# A nanobody against the PhnB protein of Actinomadura

The starting design was a 114-residue nanobody modelled against a largely helical face of the PhnB protein from Actinomadura. All structures and binding effects described here came from computation and are plausible estimates, not measurements.

Target sequence: MNLFPKLVVDDASRAVEFYTTVLGLQETERFETPDEKIVHVRLVHGDVQLTLKDEDAVDAGPTALGLDRSPVIINLDVADPDAVASRMEAGGATVIYPVEDHPYGRMGRLRDPFGHVWIVRRLDGG

Starting nanobody: QVQLQESGGGLVQAGGSLRLSCAASGSVISGGLVGWYRQAPGKQREFVAISYLGRINYAGSVKGRFTISRDNAKNTVYLQMNSLEPEDTAVYYCNVMRGSSEYWGQGTQVTVSA

Predicted complex (target, then binder):
């Protein structure tokens, strides 16, 4: 059994550039409409999978843009959360809570340029 | 294959300055996410400075003292380090992320004596 999200964004091509560059994910498949809307793209790193699609008027939207609070928070465990959070911020993410030490580990919270919220946390044993 | 080569490390007295350079063998600096990282003995690697899409971020411990810059025409990234303190002693690494590609240099030693 595999479980992974499909993120709905206002510009999936730009989102691919962000997630591949900032998180080091690799694109492995893409399906587009004839007018170049992305209906599915898969990004991977080891066992991690993230999928994306463009917003459309029929089945996917609104995007997370403009929400004060997200109904979904994505957990990302990485070896160096300070570096990952800094790369996300350089790519246009905003810091909700800075990466710092907490009783449950080193973590921070960011909103990416597409409105999705991430907890970036140090991988246990790192 | 693209390679990154750091230079400009060495021994410097506290309060001094050094400028690190990172030369890329291919055209990866333009449009890339470039950064400097450091690892001191007995510590985990930490980010120092990151530059991407006209935005720059510094680690809190170096903000105001260190400056990252790039020269896209020369395929080179720089780190100007001012007001150096013994706690800045580390191996400094250059990193470039571009699309799904990630590049690292071999590192250059910086030693700051009291």
């Amino acid at each position: 059994m595999n479980l992974f999200p499909k993120l709905v964004v206002d510009d999936a091509s730009r989102a691919v550039e962000f997630y591949t560059t900032v998180l080091g994910l690799q694109e492995t498949e893409r399906f587009e409409t004839p007018d170049e809307k992305i209906v599915h793209v898969r990004l991977v790193h080891g066992d991690v999978q993230l999928t994306l699609k463009d917003e459309d008027a029929v089945d996917a939207g609104p995007t997370a843009l403009g929400l004060d609070r997200s109904p979904v928070i994505i957990n990302l465990d990485v070896a160096d959360p300070d570096a990952v959070a800094s790369r996300m911020e350089a790519g246009g993410a905003t810091v909700i809570y800075p990466v710092e030490d907490h009783p449950y580990g080193r973590m921070g919270r960011l909103r990416d340029p597409f409105g999705h919220v991430w907890i970036v946390r140090r991988l246990d044993g790192g | 294959q693209v390679q990154l080569q750091e230079s400009g490390g060495g021994l410097v007295q506290a309060g001094g300055s050094l400028r690190l350079s990172c030369a890329a063998s291919g055209s990866v600096i333009s449009g890339g996410l470039v950064g400097w990282y450091r690892q001191a003995p007995g510590k985990q690697r930490e980010f120092v400075a990151i530059s991407y899409l006209g935005r720059i971020n510094y680690a809190g411990s170096v903000k105001g003292r260190f400056t990252i810059s790039r020269d896209n025409a020369k395929n080179t990234v720089y780190l100007q380090m001012n007001s150096l303190e013994p706690e800045d002693t580390a191996v400094y690494y250059c990193n470039v992320m571009r699309g799904s590609s990630e590049y690292w240099g071999q590192g250059t030693q910086v030693t700051v004596s009291a």

Numbering runs sequentially along each chain, without an antibody numbering scheme. The binder's Leu33 (CDR1) and Met97 (CDR3) lay against target Thr21 and Arg87, with Leu33 also reaching Val22. Framework Phe47 covered target Asp82, Ala83 and Ser86, while CDR2 followed that helix toward its end at Ala90 and Gly91. Each round mutated the running best, and only an improvement was carried forward.

## The CDR3 and CDR2 turns

Round 1 changed glycine 99 to leucine, and predicted binding stayed about the same. Both residues hydrogen-bonded to target Thr21 through their backbone, and the added side chain found no partner.

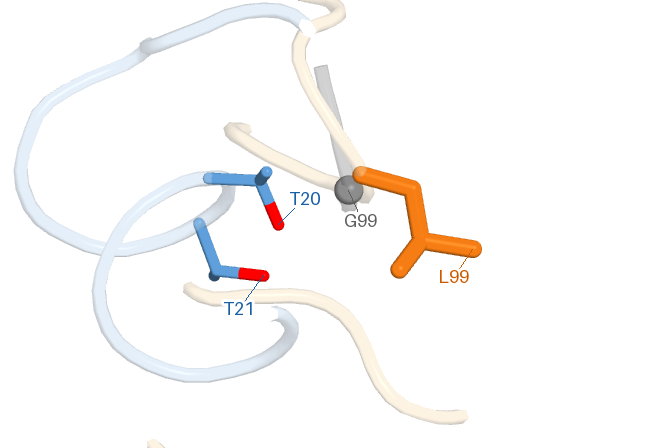
Glycine 99 to leucine near target Thr20 and Thr21, with the old side chain gray, the new one orange and target residues blue. Only one of the repeated predictions is pictured each time, with dashes for its possible hydrogen bonds; the description keeps to bonds found in a majority of the models.

Round 2 changed arginine 55 to proline, and the modelled interface improved, making this the running best. Arginine had rested on target Ala90 and Gly92, whereas proline only grazed Ala90. However, the binder's Leu53 and Gly54 gained hydrogen bonds from their main chain to that of Ala90. Proline restricts backbone rotation and may have shaped the turn to fit the helix end.

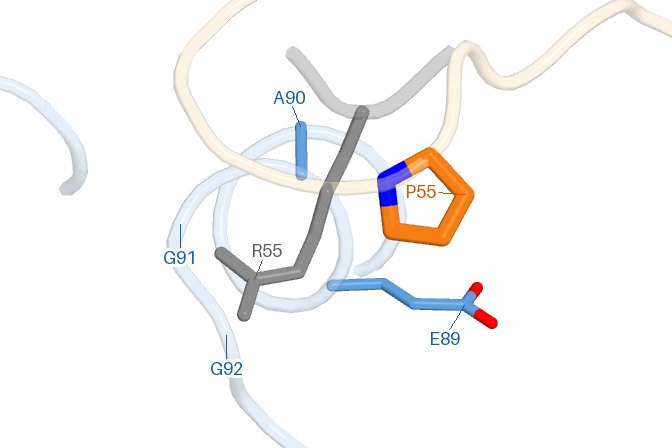
Arginine 55 to proline beside target Glu89, Ala90, Gly91 and Gly92.

In round 3, serine 101 to glycine left expected affinity essentially unchanged. Neither residue made lasting contact with the target.

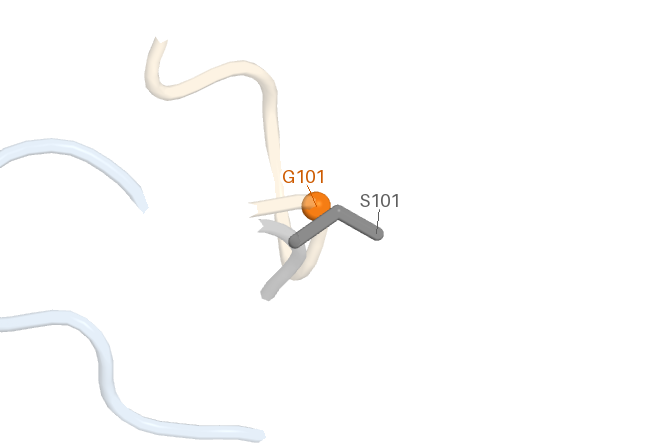
Serine 101 to glycine, with no target residue near enough to draw.

## The face of the two helices

Round 4 changed tyrosine 52 to phenylalanine, and the variant was predicted to bind worse. Tyrosine had bridged both target helices, touching Thr21, Val22, Ala90 and Gly91. Without the hydroxyl the nanobody shifted, and the ring traded Val22 for Phe18. Binder Leu53 gained packing, but Phe47 lost target Ser86 and Ile50 lost target Arg87. The hydroxyl apparently helped position the ring, although it had no evident hydrogen bond at this stage.

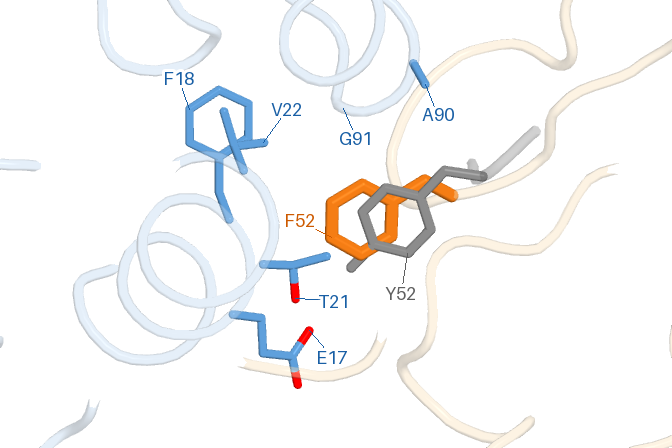
Tyrosine 52 to phenylalanine among target Phe18, Thr21, Val22, Ala90 and Gly91.

Round 5 combined asparagine 57 to tyrosine with serine 100 to aspartate, and was expected to give a far weaker binder. No reliable binding orientation emerged. Previously, Asn57 had hydrogen-bonded to the backbone of target Ser86, and Ser100 had touched target Gln26. Either mutation could have been responsible.

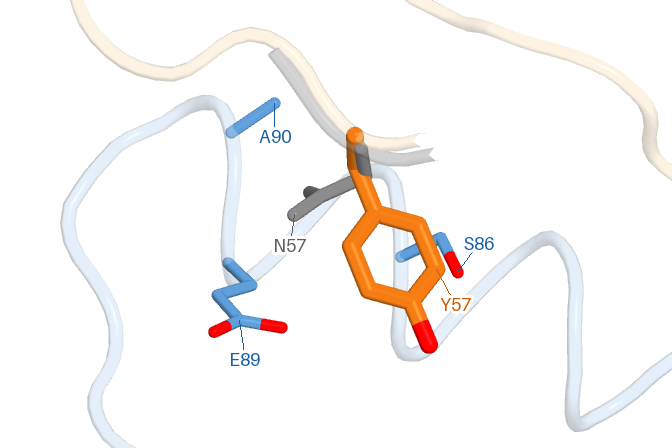
Asparagine 57 to tyrosine, overlaid on the earlier pose near target Ser86, Glu89 and Ala90.

Round 6 tested asparagine 57 to phenylalanine alone, and the modelled interface deteriorated sharply, leaving the placement uncertain. An aromatic ring was probably too bulky this close to the helix at target Ser86, which could also explain round 5.

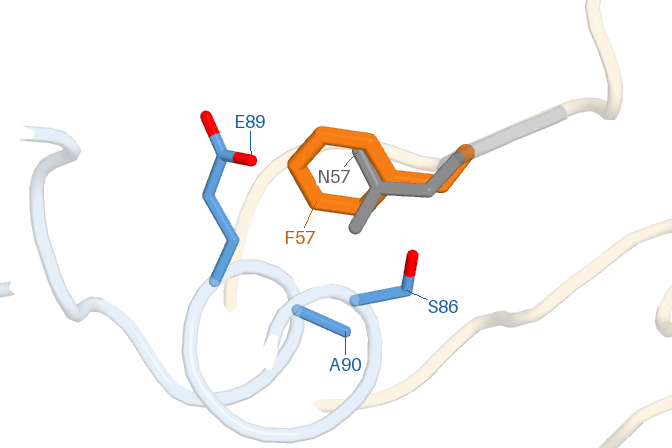
Asparagine 57 to phenylalanine near target Ser86, Glu89 and Ala90.

In round 7, leucine 33 to glutamate was expected to reduce affinity greatly, and the complex lost its defined arrangement. Leucine had nestled against target Thr21, Val22 and Arg87. Burying a carboxylate there probably cost more than the nearby arginine could repay.

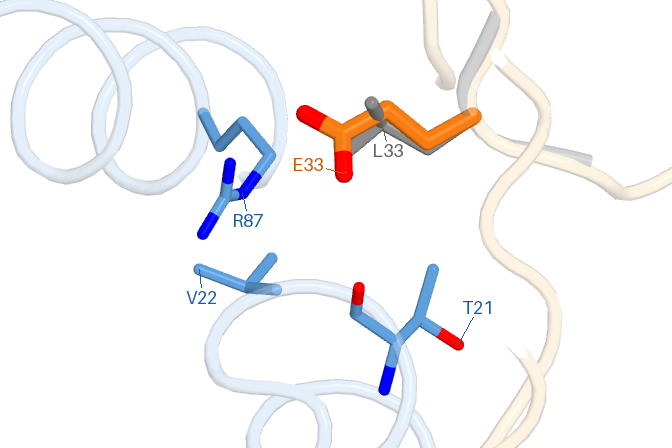
Leucine 33 to glutamate, overlaid on the earlier pose at target Thr21, Val22 and Arg87.

Round 8 paired tyrosine 52 to aspartate with leucine 53 to isoleucine. The variant was predicted to bind far worse and could not be placed reliably. Replacing the bridging ring with a short acid was the likelier cause, though isoleucine might also have disturbed the backbone bond to target Ala90.

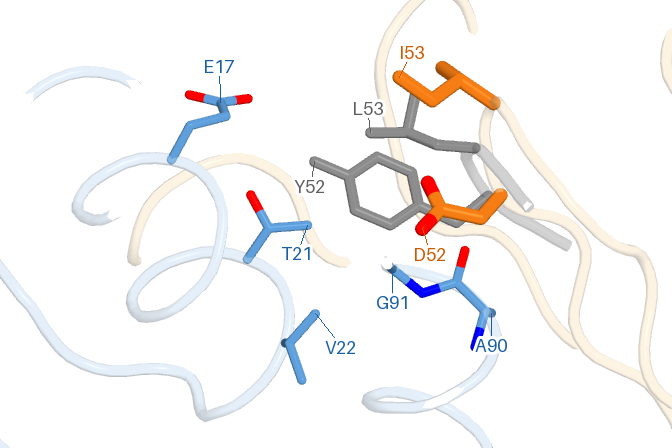
Tyrosine 52 to aspartate and leucine 53 to isoleucine, overlaid on the earlier pose near target Thr21, Val22, Ala90 and Gly91.

## The loops at the helix ends

Round 9 changed proline 55 to leucine and glycine 99 to aspartate, and the modelled interface deteriorated severely, with no dependable orientation. Losing proline may have loosened the CDR2 turn, while aspartate put a charge where glycine's backbone had bonded to target Thr21. The two effects could not be separated.

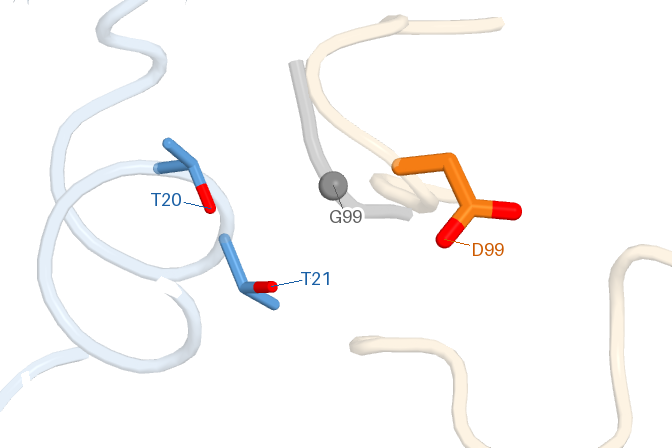
Glycine 99 to aspartate, overlaid on the earlier pose beside target Thr20 and Thr21.

Round 10 changed asparagine 57 to valine and glycine 99 to asparagine. The pair was expected to enhance affinity greatly and became the running best. Valine exchanged the hydrogen bond to target Ser86 for packing against Ser86, Glu89 and Ala90, suggesting that a compact nonpolar group fitted where rings had not. Asn99 still bonded to target Thr21 through its backbone. Binder Ile50 now reached target Ala90, and Ser100 hydrogen-bonded to the backbone of target Leu25. Neither mutation was tested alone, so the credit belonged to the pair.

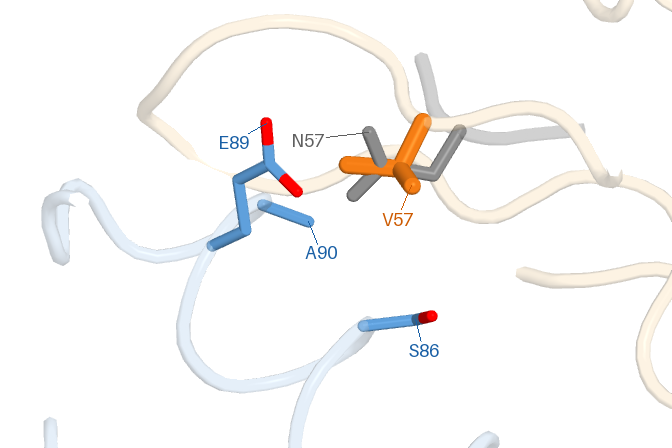
Asparagine 57 to valine near target Ser86, Glu89 and Ala90.

In round 11, tyrosine 52 to valine with glycine 54 to isoleucine gave a variant expected to be a much weaker binder, without a credible docking position. Valine was probably too short to span the helices, and isoleucine may have strained the turn where glycine had bonded to target Ala90.

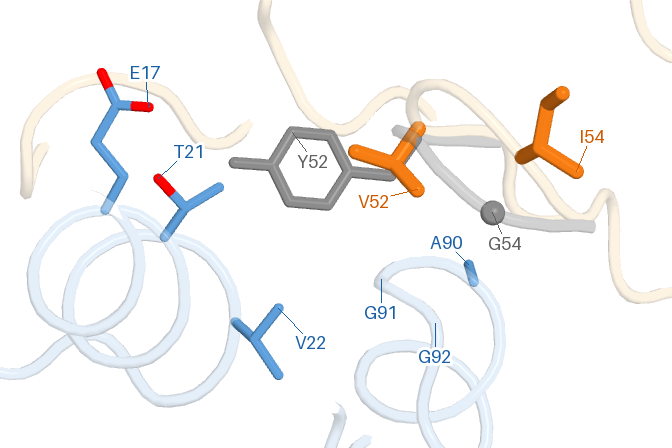
Tyrosine 52 to valine and glycine 54 to isoleucine, overlaid on the earlier pose near target Thr21, Val22, Ala90 and Gly91.

Round 12 changed serine 100 to alanine, with little effect on predicted binding. The bond to target Leu25 disappeared, but the main-chain bond to Thr20 and the packing on Gln26 remained. The serine hydroxyl therefore seemed dispensable.

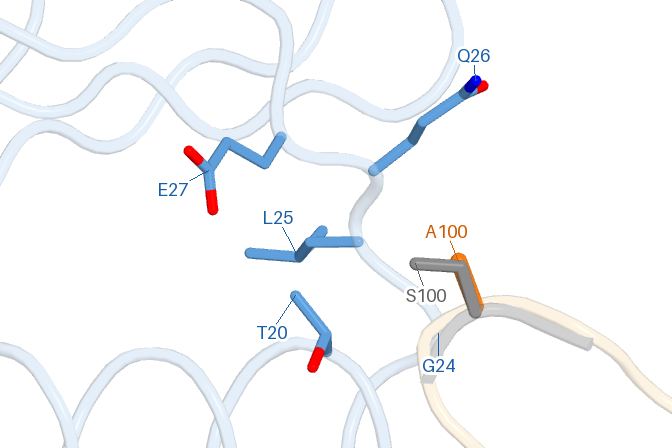
Serine 100 to alanine near target Thr20, Leu25, Gln26 and Glu27.

## Around target Thr21 and Arg87

Round 13 combined leucine 33 to isoleucine with serine 100 to aspartate, and the variant was predicted to bind far worse. Its position on the target was unresolved. Isoleucine branches closer to the backbone and may have fitted poorly against target Thr21 and Val22, while aspartate may have been repelled by target Glu27.

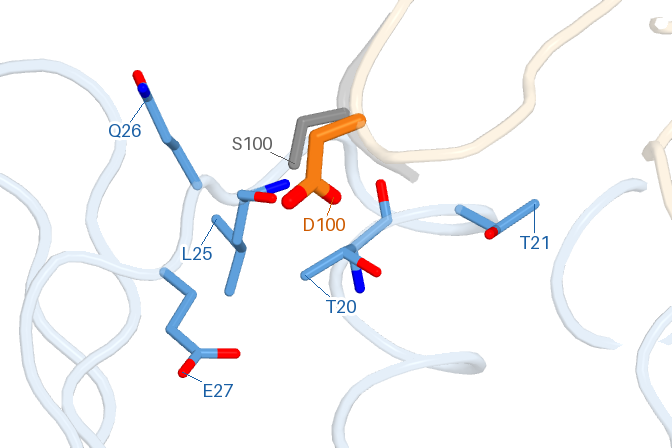
Serine 100 to aspartate, overlaid on the earlier pose near target Thr20, Leu25, Gln26 and Glu27.

Round 14 changed leucine 33 to arginine and tyrosine 52 to serine, and was expected to reduce affinity drastically. No convincing complex formed. Both residues that had covered target Val22 were replaced, and the new positive charge would have lain near target Arg87, so either mutation could have contributed.

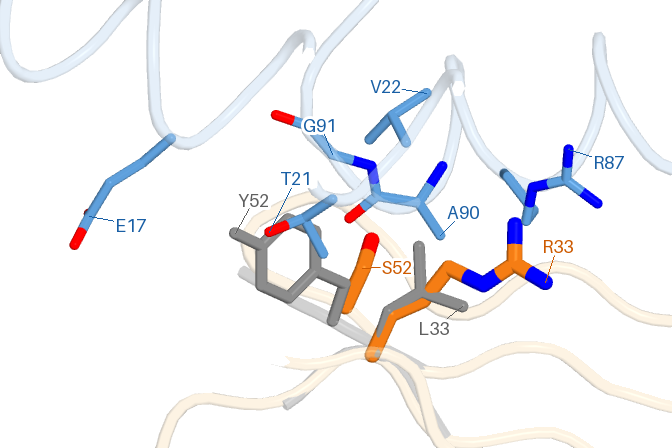
Tyrosine 52 to serine and leucine 33 to arginine, overlaid on the earlier pose near target Thr21, Val22, Arg87 and Ala90.

In round 15, methionine 97 to phenylalanine was expected to give a weaker binder. The ring still lay against target Arg87, and binder Tyr52 gained a hydrogen bond to target Thr21. However, Asn99 lost its bond to Thr21, and Ser100 lost target Leu25 and Gln26. The rigid ring may have displaced CDR3 where flexible methionine had fitted.

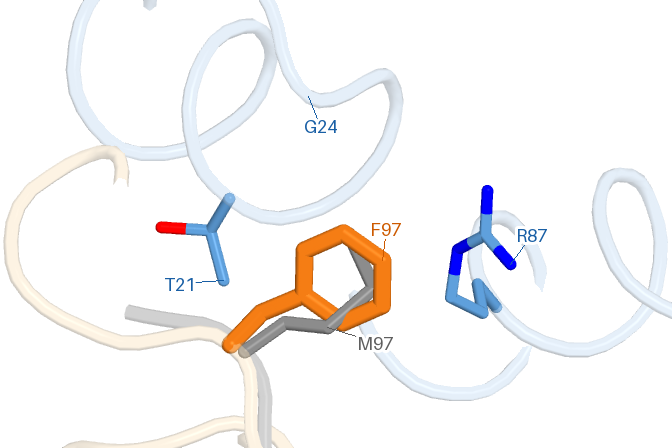
Methionine 97 to phenylalanine near target Thr21, Gly24 and Arg87.

Round 16 paired leucine 33 to aspartate with proline 55 to leucine. The modelled interface deteriorated badly and had no settled geometry. As in round 7, an acid replaced the leucine against target Val22, although losing the CDR2 proline could have added to the damage.

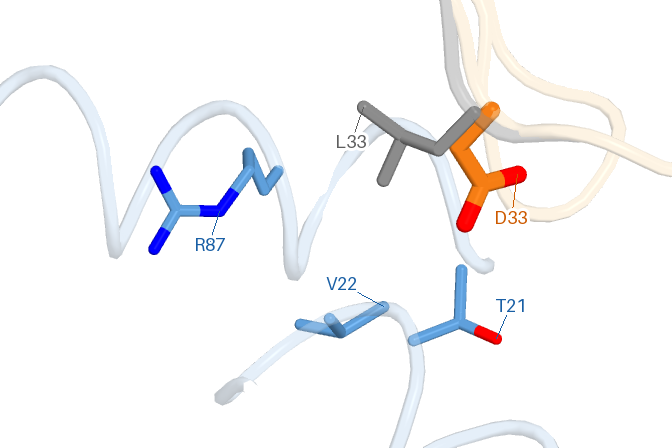
Leucine 33 to aspartate, overlaid on the earlier pose at target Thr21, Val22 and Arg87.

## The neighbouring strand and the CDR2 tip

Round 17 changed leucine 53 to threonine and serine 100 to arginine. The variant was predicted to bind better and became the running best. Threonine kept the main-chain bond to target Ala90 and added a hydrogen bond to the backbone of Gly91. Arginine gave up serine's bonds to target Thr20 and Leu25, but lay along Thr20, made a backbone hydrogen bond with Gln26 and formed a salt bridge with Glu27, despite the like charge of nearby Arg30.

Elsewhere, binder Tyr37 hydrogen-bonded to target Arg87, and Tyr52 to target Thr21. Met97 moved from Arg87 to Thr21, and Asn99 lost its bond. Both mutations added plausible polar contacts, but their separate contributions were unknown.

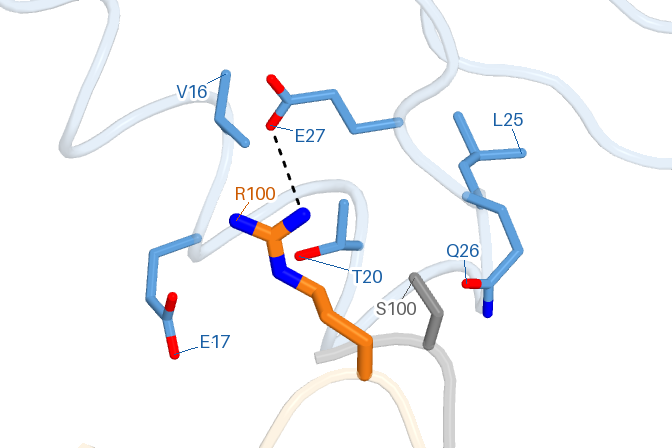
Serine 100 to arginine near target Thr20, Leu25, Gln26 and Glu27.

Round 18 changed tyrosine 52 to tryptophan and threonine 53 to asparagine. The variant was expected to be a far weaker binder, and its orientation was uncertain. Tryptophan lacked the hydroxyl for bonding to target Thr21 and may have been too large, while asparagine may not have reproduced threonine's bond to target Gly91.

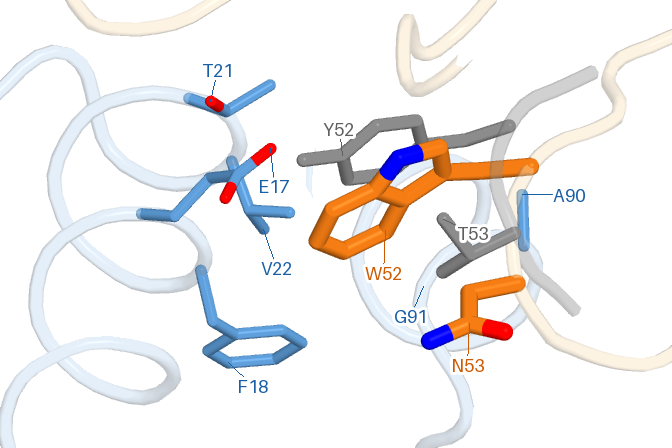
Tyrosine 52 to tryptophan and threonine 53 to asparagine near target Thr21, Val22, Ala90 and Gly91.

## The complete interface

The best design overall came from round 17 and carried Thr53, Pro55, Val57, Asn99 and Arg100. It was predicted to bind far better than the starting nanobody, with a confidently modelled interface.

Final nanobody: QVQLQESGGGLVQAGGSLRLSCAASGSVISGGLVGWYRQAPGKQREFVAISYTGPIVYAGSVKGRFTISRDNAKNTVYLQMNSLEPEDTAVYYCNVMRNRSEYWGQGTQVTVSA

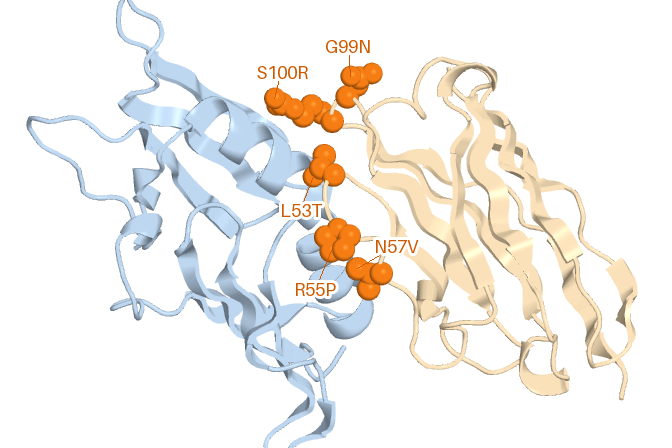
The final complex, with the target pale blue, the binder pale orange and side chains that differ from the start as orange spheres.

The predictions favored leucine at binder position 33 and tyrosine at 52 to cover target Thr21 and Val22, with flexible methionine at 97 alongside. Phe47, Ile50 and a compact valine at 57 lined the target helix from Asp82 to Ala90, while Tyr37 and Asn95 hydrogen-bonded to target Arg87. At the helix end, the models favored a Thr53, Gly54, Pro55 turn that bonded to the target backbone. At the strand, they favored arginine at 100 facing target Glu27, though it was tested only together with Thr53.

The predictions argued against an acid at 33, aromatic rings at 57 or 97, and replacing Tyr52, even with phenylalanine. Aspartate at 99 or 100 and leucine at 55 were also suspect, but appeared only in paired mutations.